The target was an S24/S26 family peptidase from Bacillota, with this sequence: MKQTGNIEQCLKDMGFAVVPISGTSMWPLLKEGKSQVQLVSGRTKQLKKGDIVLYRRKDGTLVLHRIIKIVKNNTYLVCGDHQWKSEEQIREDQILAAAQGFFINGRYIDEKIWWYRLYQKIWNGNLTIRRCCLAFLRLTGLEKKSLK

The starting binder was an antibody Fv, made of heavy chain (HC) and light chain (LC) variable domains: VH: QVQLQQSDAELVKPGASVKISCKASGYTYTRYNMHWVKQKPEQGLEWIGYIWLYDGDTKYNEKFKGKATLTADKSSSTAYMQLNSLTSEDSAVYFCKMGGPFYWGQGTTLTVSS VL: DIVMTQSQKFMSTSLGNRVSVTCKASQNINSKVAWFQQKPGQSPKTLIYSASVRQSGVPDRFTGSGSGTDFTLTINNVQSEDLAEYFCQQQYSLPPTFGGGTKLEIK

Structure prediction before any mutation:
């Protein structure tokens, strides 16, 4: 049963969609089978560092990752929260929607809430620091425990 | 703050055409769709169609094909709806609404008087 | 077209009470329903989307529930400013049709 075409059509027709998280690339914030994201194709501001976007790769795959850096001429560096290697040269025309909020443990979390902003500063401030933190979590078994 | 400002109320004769505008202010991004909705007291709310401002792509309710024509000017962030061959059945309040992020215009009252 | 039915056209209640507005779809629309509030002389305001998600700025006394074909908007601790007409809309397929509305009267 196809689900990806339904997301694109819903965004096209209604200008928004609520989609479940697939995969682990946005861990620790968003967990497969437990989290959903509210995506909006219209927005009130230009995209900025820290925004989560749904974009289409050249191979047609839909990916939900975070903007790490804005490059000249509206191209973006993106990276999943569980990763430390970025994906370069994402063009604005590849971006279908941006996250406005999340469903975590059945609760709606607005991107303006204070602990989310703190999470962004700590986790998304420096990819080298994130790499070290992920290595620590992996060595201690905490990553494996949280993913279950 | 984003606002949708619609054009003023219109009083027109049967057979005429009217063009209602809806201007978005408070942001510059044009990748959104604008929906149009008709409200008559006896018939409730009806969806007319949408237009994407960025590329002008449209979808219409079959009931309104031939009656309504949706256009947009993305440089001014303004959507337009033209209603043709007006009859008394077209008298209503017409709203514009962003599909996301969920803003409504104030409405434009159209009165078609014989 | 999907028909959205709001069987009660009028409801009357007192301040502080709980009231439930219902909406039934003619087919399964999953959770793709929105609820709007329209006060006299004003444009509609989005309260709830995706059956249960409150729009930003909407008081938490407004809650949405249901899935499939049966949906409910519940207003707890009704306030005088809740005097309005309430509409559901399916957002499952085009055309995104509206319910006939329910007018809430405060005694």
């Amino acid at each position: 049963m196809k689900q990806t075409g339904n997301i694109e059509q819903c965004l096209k027709d209604m200008g928004f969609a609520v989609v479940p998280i697939s995969g682990t690339s946005m861990w620790p914030l968003l967990k497969e089978g437990k989290s959903q994201v509210q995506l909006v194709s219209g927005r009130t501001k230009q995209l900025k560092k820290g925004d989560i976007v749904l974009y289409r790769r050249k191979d047609g795959t839909l990916v939900l990752h975070r903007i790490i850096k804005i490059v000249k001429n509206n191209t973006y560096l993106v990276c999943g929260d569980h990763q430390w290697k970025s994906e370069e040269q994402i063009r604005e025309d590849q971006i279908l929607a941006a996250a406005q909020g999340f469903f975590i443990n059945g609760r709606y979390i607005d991107e303006k809430i204070w602990w989310y902003r703190l999470y962004q500063k700590i986790w998304n401030g420096n990819l080298t620091i994130r790499r070290c933190c992920l290595a620590f979590l992996r060595l201690t078994g905490l990553e494996k425990k949280s993913l279950k | 703050q984003v606002q949708l400002q619609q054009s003023d109320a219109e009083l027109v004769k049967p057979g005429a055409s009217v063009k209602i505008s809806c201007k978005a202010s408070g942001y510059t991004y044009t990748r959104y769709n604008m929906h149009w909705v008709k409200q008559k007291p006896e018939q409730g709310l009806e969806w007319i169609g949408y237009i994407w401002l960025y590329d002008g792509d449209t979808k219409y309710n079959e009931k309104f094909k031939g009656k309504a024509t949706l256009t947009a000017d993305k440089s001014s962030s303004t959507a337009y709806m033209q209603l043709n061959s007006l009859t008394s059945e077209d008298s209503a309040v017409y709203f514009c609404k962003m599909g996301g992020p969920f803003y409504w215009g104030q409405g434009t009252t159209l009165t078609v008087s014989s | 077209d999907i028909v959205m039915t709001q069987s009660q056209k009028f409801m009357s209640t007192s301040l502080g009470n709980r009231v439930s507005v219902t909406c039934k779809a003619s087919q399964n629309i999953n959770s793709k329903v929105a609820w709007f509030q329209q006060k006299p002389g004003q444009s509609p305001k989005t309260l709830i989307y995706s059956a249960s998600v409150r729009q930003s700025g909407v008081p938490d006394r407004f809650t949405g529930s249901g899935s499939g074909t049966d949906f409910t908007l519940t207003i707890n601790n009704v306030q005088s400013e809740d005097l309005a007409e309430y509409f559901c809309q399916q957002q499952y397929s085009l055309p995104p049709t509206f319910g006939g509305g329910t007018k809430l009267e405060i005694k």

The site included the target's Lys12 to Phe16 segment, the loop beginning at Ser41, and a strand surface bearing Gln38, Phe103 and Tyr108. At the start, HC CDR-H1 and CDR-H2 gathered around target Lys12 and Asp13, CDR-H1 also reached the loop, and the LC covered Met14 and the strand surface. Numbering runs sequentially along each chain, without an antibody scheme, and residues with no HC or LC label belong to the target. All structures and effects on binding described here were predicted by computer, and none was measured at the bench.

The first step changed HC arginine 31 to leucine and HC tryptophan 52 to asparagine, and predicted affinity decreased sharply. HC Arg31 had only grazed target Ser41, Gly42 and Asp93, whereas HC Trp52 had rested against Lys12 and Ser41 and hydrogen-bonded to the Lys12 backbone. The variant could not be placed reliably on the target. Losing the broad indole ring was a plausible cause, but the two mutations were not separated, and the start remained the working design.

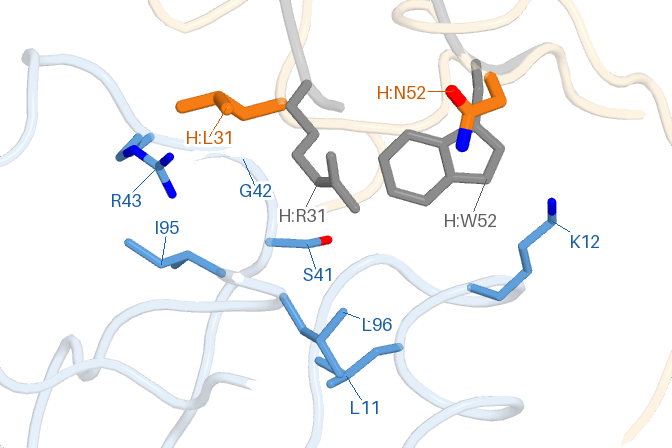
HC arginine 31 to leucine and tryptophan 52 to asparagine are overlaid on the earlier pose near target Lys12, Ser41 and Gly42, with old side chains gray, new ones orange and target residues blue. These views use one predicted model apiece and draw its polar contacts as dashes; the discussion ignores those that don't recur across predictions.

Mutating HC asparagine 33 to phenylalanine was strongly disfavored by the calculation. The asparagine had hydrogen-bonded to the backbone of target Lys12 and Asp13, and with phenylalanine no trustworthy arrangement of the complex emerged. Exposed backbone needs polar partners, so a bulky ring that cannot supply those bonds was probably a poor match in both size and chemistry.

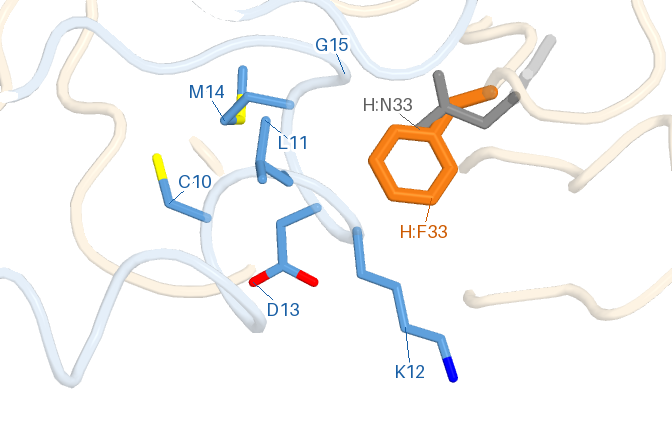
HC asparagine 33 to phenylalanine is shown beside target Lys12, Asp13, Met14 and Gly15.

Next came LC tyrosine 49 to arginine, which was superior by the score. This framework tyrosine had lain against target Phe16 and Gln38 and hydrogen-bonded to Gln38. Arginine gave up the Phe16 contact but bonded to both Gln38 and Tyr108, suggesting that a flexible polar group suited this spot better than a ring. Elsewhere, HC Arg31 gained hydrogen bonds to the backbone of target Asp93 and Ile95, while some LC contact with Met14 and the bond from HC Trp52 to Lys12 disappeared. The benefit may therefore have involved a wider adjustment. The mutation entered the working design.

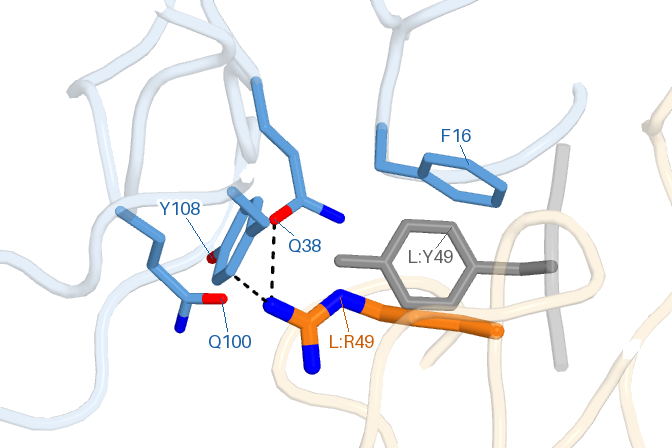
LC tyrosine 49 to arginine is shown with target Phe16, Gln38 and Tyr108.

Predicted affinity increased when HC tyrosine 29 to alanine was combined with HC tyrosine 32 to leucine. HC Tyr29 had touched target Arg43 and Glu92 and bonded to the Ile95 backbone, and alanine kept only the Arg43 contact. HC Tyr32 had brushed Ser41 and Gly42, and leucine found no lasting partner. However, HC Arg31 gained a main-chain hydrogen bond with target Gly42, HC Asn33 met Gly15, and LC Ser56 bonded to Lys112. Removing bulk may have let CDR-H1 settle more closely, a reminder to look at a mutated residue's neighbors. Both mutations were carried forward.

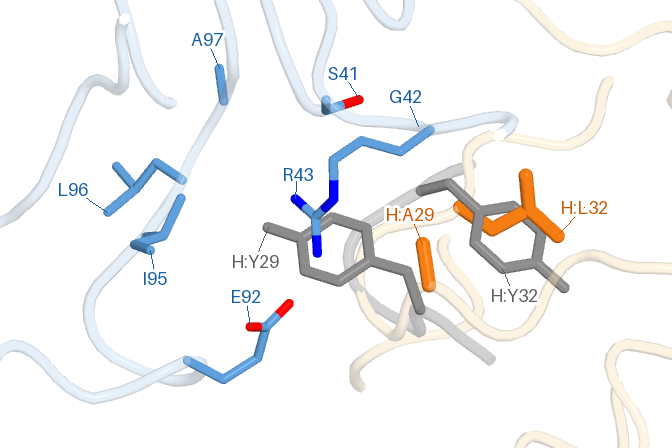
HC tyrosine 29 to alanine and tyrosine 32 to leucine are shown near target Ser41, Gly42, Arg43, Glu92 and Ile95.

Changing LC tyrosine 92 to asparagine left predicted affinity essentially unchanged. Either side chain only skimmed target Met14, so this position seemed to contribute little. The bond from LC Ser56 to target Lys112 vanished without evident cost, and the mutation was not kept.

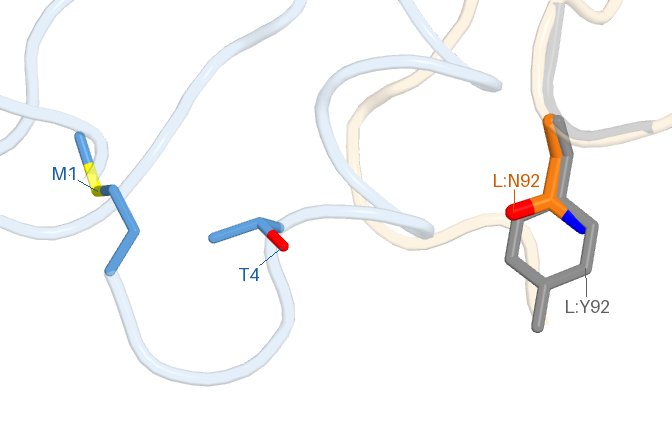
LC tyrosine 92 to asparagine is shown with target Met1 and Thr4.

The pairing of HC asparagine 33 to serine with HC aspartate 55 to leucine was far inferior by the score. In the working design, HC Asn33 bonded to the target Lys12 backbone and touched Gly15, while HC Asp55 formed a salt bridge with Lys12. The variant had no dependable docking geometry. Serine may have been too short to replace the amide, and leucine could not balance a lysine's charge, so either mutation or both could have been responsible.

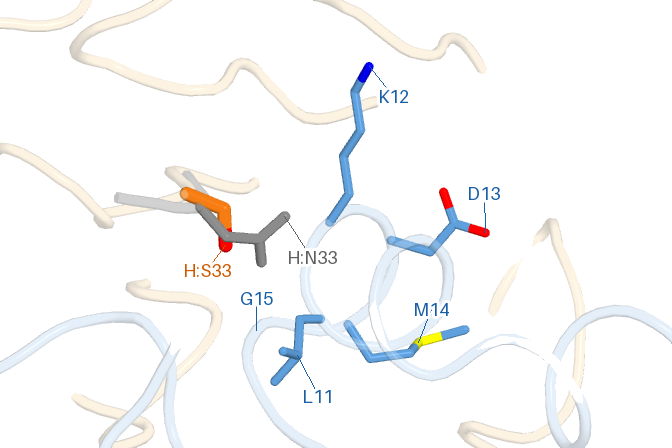
HC asparagine 33 to serine is overlaid on the earlier pose beside target Lys12, Asp13 and Gly15.

With HC glycine 100 to serine, the calculation showed no real preference. Glycine had made only glancing contacts, whereas serine hydrogen-bonded to the backbone of target Gly15, Ser41 and Gly42 and nestled against Gly15 and Val40. Meanwhile, LC Arg49 lost its close fit with Gln38, as did LC Leu94 with Met14. Those losses, or the cost of stripping water from a hydroxyl, may have offset the new bonds. Glycine stayed.

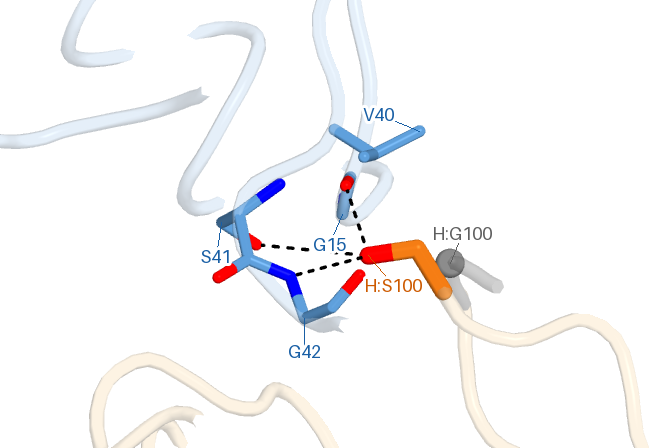
HC glycine 100 to serine is shown among target Gly15, Val40, Ser41 and Gly42.

The next step joined HC glycine 99 to phenylalanine with LC leucine 94 to lysine, and predicted affinity decreased greatly. HC Gly99 had sat at the edge of target Met14, Gly15 and Phe16, yet the much larger phenylalanine made no stable contact. LC Lys94 gained a salt bridge with Asp13 but lost leucine's contact with Met14. HC Thr28 gained backbone bonds to the target loop, while HC Arg31 and HC Pro101 lost interactions with Gly42. The ring may have displaced the binder, although the lysine could have shared the blame.

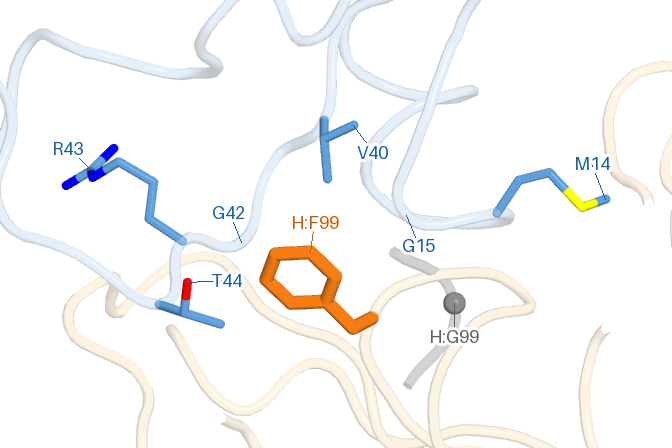
HC glycine 99 to phenylalanine is shown with target Met14, Gly15, Val40 and Gly42.

HC tyrosine 27 to valine, together with LC leucine 94 to isoleucine, came out about level by the score. The tyrosine had lain along target Gly42 to Thr44 and bonded to the Arg43 backbone, and valine hardly reached that loop. Isoleucine preserved the contacts with Asp13 and Met14. HC Thr28 picked up bonds to the backbone of Arg43 and Lys45, perhaps compensating for the missing ring and for the lost bond between HC Arg31 and Gly42. Neither mutation was adopted.

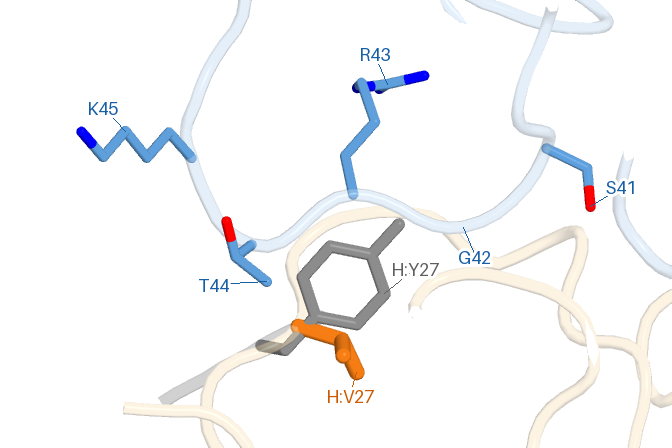
HC tyrosine 27 to valine is shown along target Gly42, Arg43, Thr44 and Lys45.

The combination of HC alanine 29 to asparagine and HC tyrosine 103 to glutamate was favored by the calculation. Alanine had simply touched target Arg43, but asparagine fitted against Gly42 and Arg43 and hydrogen-bonded to the backbone of Ser41 and Arg43. Its neighbor HC Thr28 gained backbone bonds with Arg43 and contact with Thr44. HC Tyr103 had scarcely reached Thr44, and glutamate had no persistent partner. Some contacts were lost, including that of HC Phe102 with Phe16. A compact amide matching exposed loop backbone was the most visible explanation, though the glutamate's share remained unknown. Both mutations joined the working design.

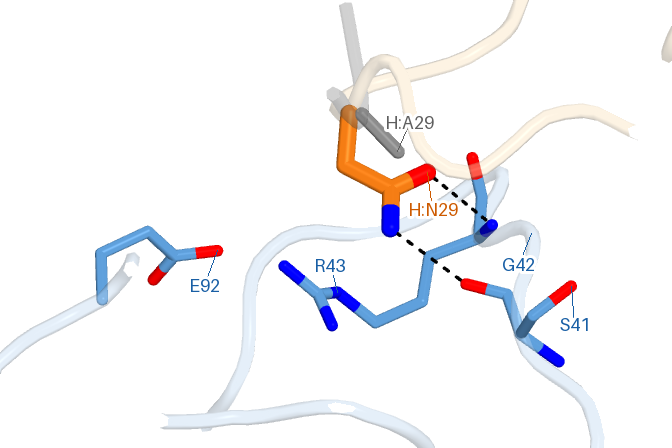
HC alanine 29 to asparagine is shown beside target Ser41, Gly42 and Arg43.

Mutating HC aspartate 57 to tyrosine and LC leucine 94 to methionine made little difference to predicted affinity. Tyrosine still leaned on target Lys12 but gave up the salt bridge, perhaps tolerably because HC Asp55 also paired with that lysine. Methionine kept the Asp13 contact and lost Met14, which LC Gln91 now touched. The working design stood.

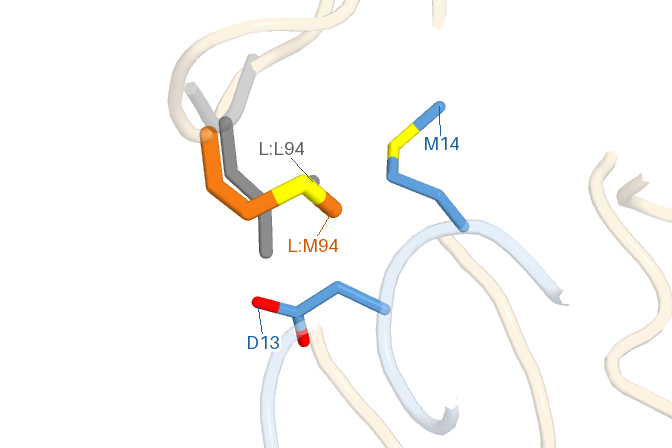
LC leucine 94 to methionine is shown with target Asp13 and Met14.

HC arginine 31 to glutamate, made alongside LC leucine 94 to proline, was heavily disfavored by the calculation. By now HC Arg31 had hydrogen bonds with target Ser41, Gly42, Asp93 and Ile95 and lay against Leu96, while LC Leu94 covered Asp13 and Met14. No credible bound position was found for the variant. Arginine's side chain can donate hydrogen bonds to backbone carbonyls and glutamate's cannot, and a negative charge could also have been unwelcome near Glu92 and Asp93. Proline might separately have distorted CDR-L3.

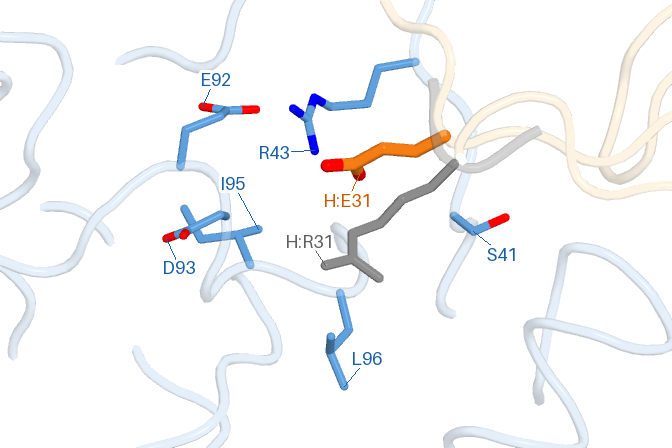
HC arginine 31 to glutamate is overlaid on the earlier pose near target Ser41, Glu92, Asp93, Ile95 and Leu96.

After HC glycine 26 to serine and LC serine 93 to threonine, predicted affinity held roughly steady. Before and after, HC position 26 only brushed target Arg43 and Thr44, and LC position 93 only brushed Met14. HC Val2 lost its contact with Thr44. These modest changes at the rim appeared to be tolerated, but they were not retained.

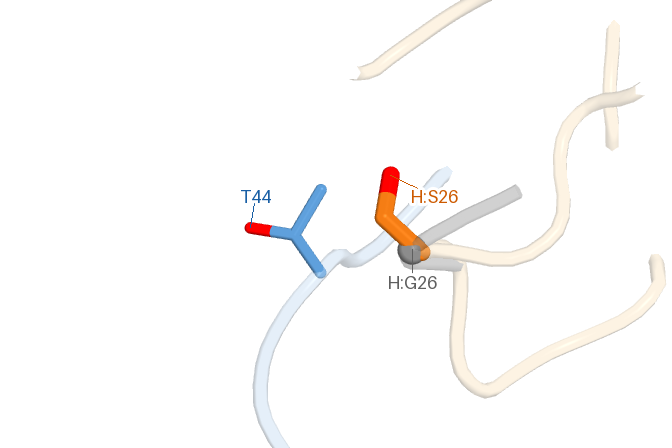
HC glycine 26 to serine is shown near target Thr44.

Changing HC glycine 99 to arginine and LC valine 53 to phenylalanine gave a design much inferior by the score. Arginine pressed against target Gly15 and Phe16, but HC Asn33 lost its Gly15 backbone bond and its Met14 contact, and HC Asn29 drew away from Gly42. LC Val53 had touched both Phe103 and Tyr108, whereas phenylalanine reached only Tyr108. Both large replacements for HC Gly99 had thus accompanied a steep decline, which suggested limited room there, although neither was tested alone.

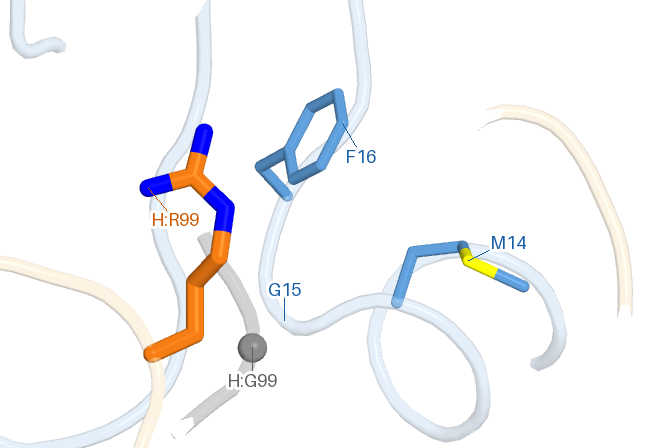
HC glycine 99 to arginine is shown beside target Met14, Gly15 and Phe16.

HC lysine 59 to serine with LC arginine 49 to asparagine was about neutral in the calculation. Serine lost the salt bridge to target Asp13, and asparagine kept the Gln38 hydrogen bond but not the one to Tyr108. Neither lost interaction therefore looked essential, which cautioned against crediting the earlier gain from LC Arg49 to its Tyr108 bond alone. The working design kept its lysine and arginine.

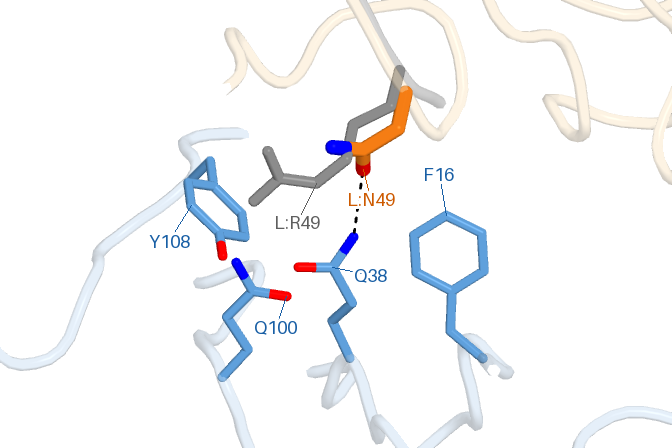
LC arginine 49 to asparagine is shown with target Phe16, Gln38 and Tyr108.

Mutating HC threonine 28 to asparagine produced a near tie by the score. Both residues made a main-chain hydrogen bond with target Arg43 and bonded to the Lys45 backbone. Asparagine added a bond to the Thr44 backbone, but rested only on Lys45 where threonine had spanned Thr44 to Gln46. The shared backbone pairing probably mattered more than the choice of side chain, and threonine remained.

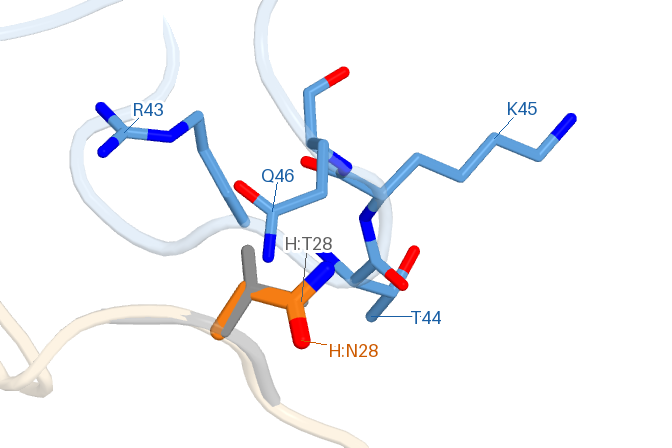
HC threonine 28 to asparagine is shown along target Arg43, Thr44, Lys45 and Gln46.

The best design overall carried HC tyrosine 29 to asparagine, HC tyrosine 32 to leucine, HC tyrosine 103 to glutamate and LC tyrosine 49 to arginine. It was far superior to the start by the score, and its interface was predicted with confidence. Its sequence was: VH: QVQLQQSDAELVKPGASVKISCKASGYTNTRLNMHWVKQKPEQGLEWIGYIWLYDGDTKYNEKFKGKATLTADKSSSTAYMQLNSLTSEDSAVYFCKMGGPFEWGQGTTLTVSS VL: DIVMTQSQKFMSTSLGNRVSVTCKASQNINSKVAWFQQKPGQSPKTLIRSASVRQSGVPDRFTGSGSGTDFTLTINNVQSEDLAEYFCQQQYSLPPTFGGGTKLEIK

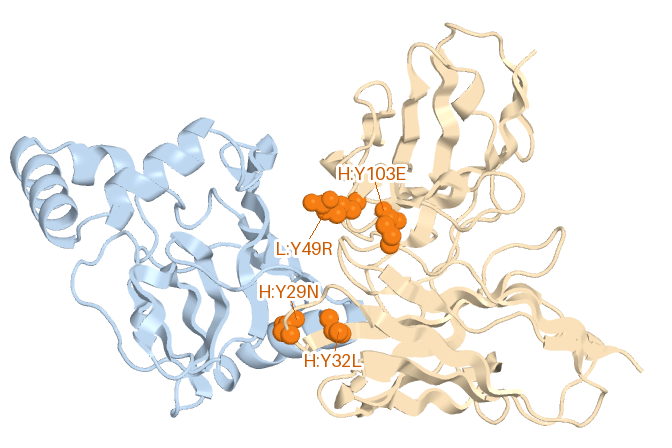
The whole final complex is shown with the target pale blue, the binder pale orange and the side chains that differ from the start as orange spheres.

Taken together, the predictions favored a binder that offered hydrogen bonds to this target's exposed backbone. Along Ser41 to Lys45, that meant compact polar residues at HC positions 28 and 29, with arginine at HC position 31 reaching across to Asp93 and Ile95. Along Lys12 to Gly15, it meant asparagine at HC position 33, supported by HC Trp52 and an acidic partner for Lys12 such as HC Asp55. A polar side chain at LC position 49 suited Gln38, LC Val53 fitted Phe103 and Tyr108, and leucine, isoleucine or methionine served at LC position 94.

The clearest thing to avoid was a phenylalanine ring at HC position 33. On the less certain evidence of paired mutations, the predictions also argued against bulk at HC position 99, replacing HC Arg31 with a hydrophobic or acidic residue, and removing HC Trp52 or HC Asp55 from around Lys12. New hydrogen bonds or salt bridges did not by themselves increase predicted affinity, and each had to be weighed against what the rest of the interface gave up.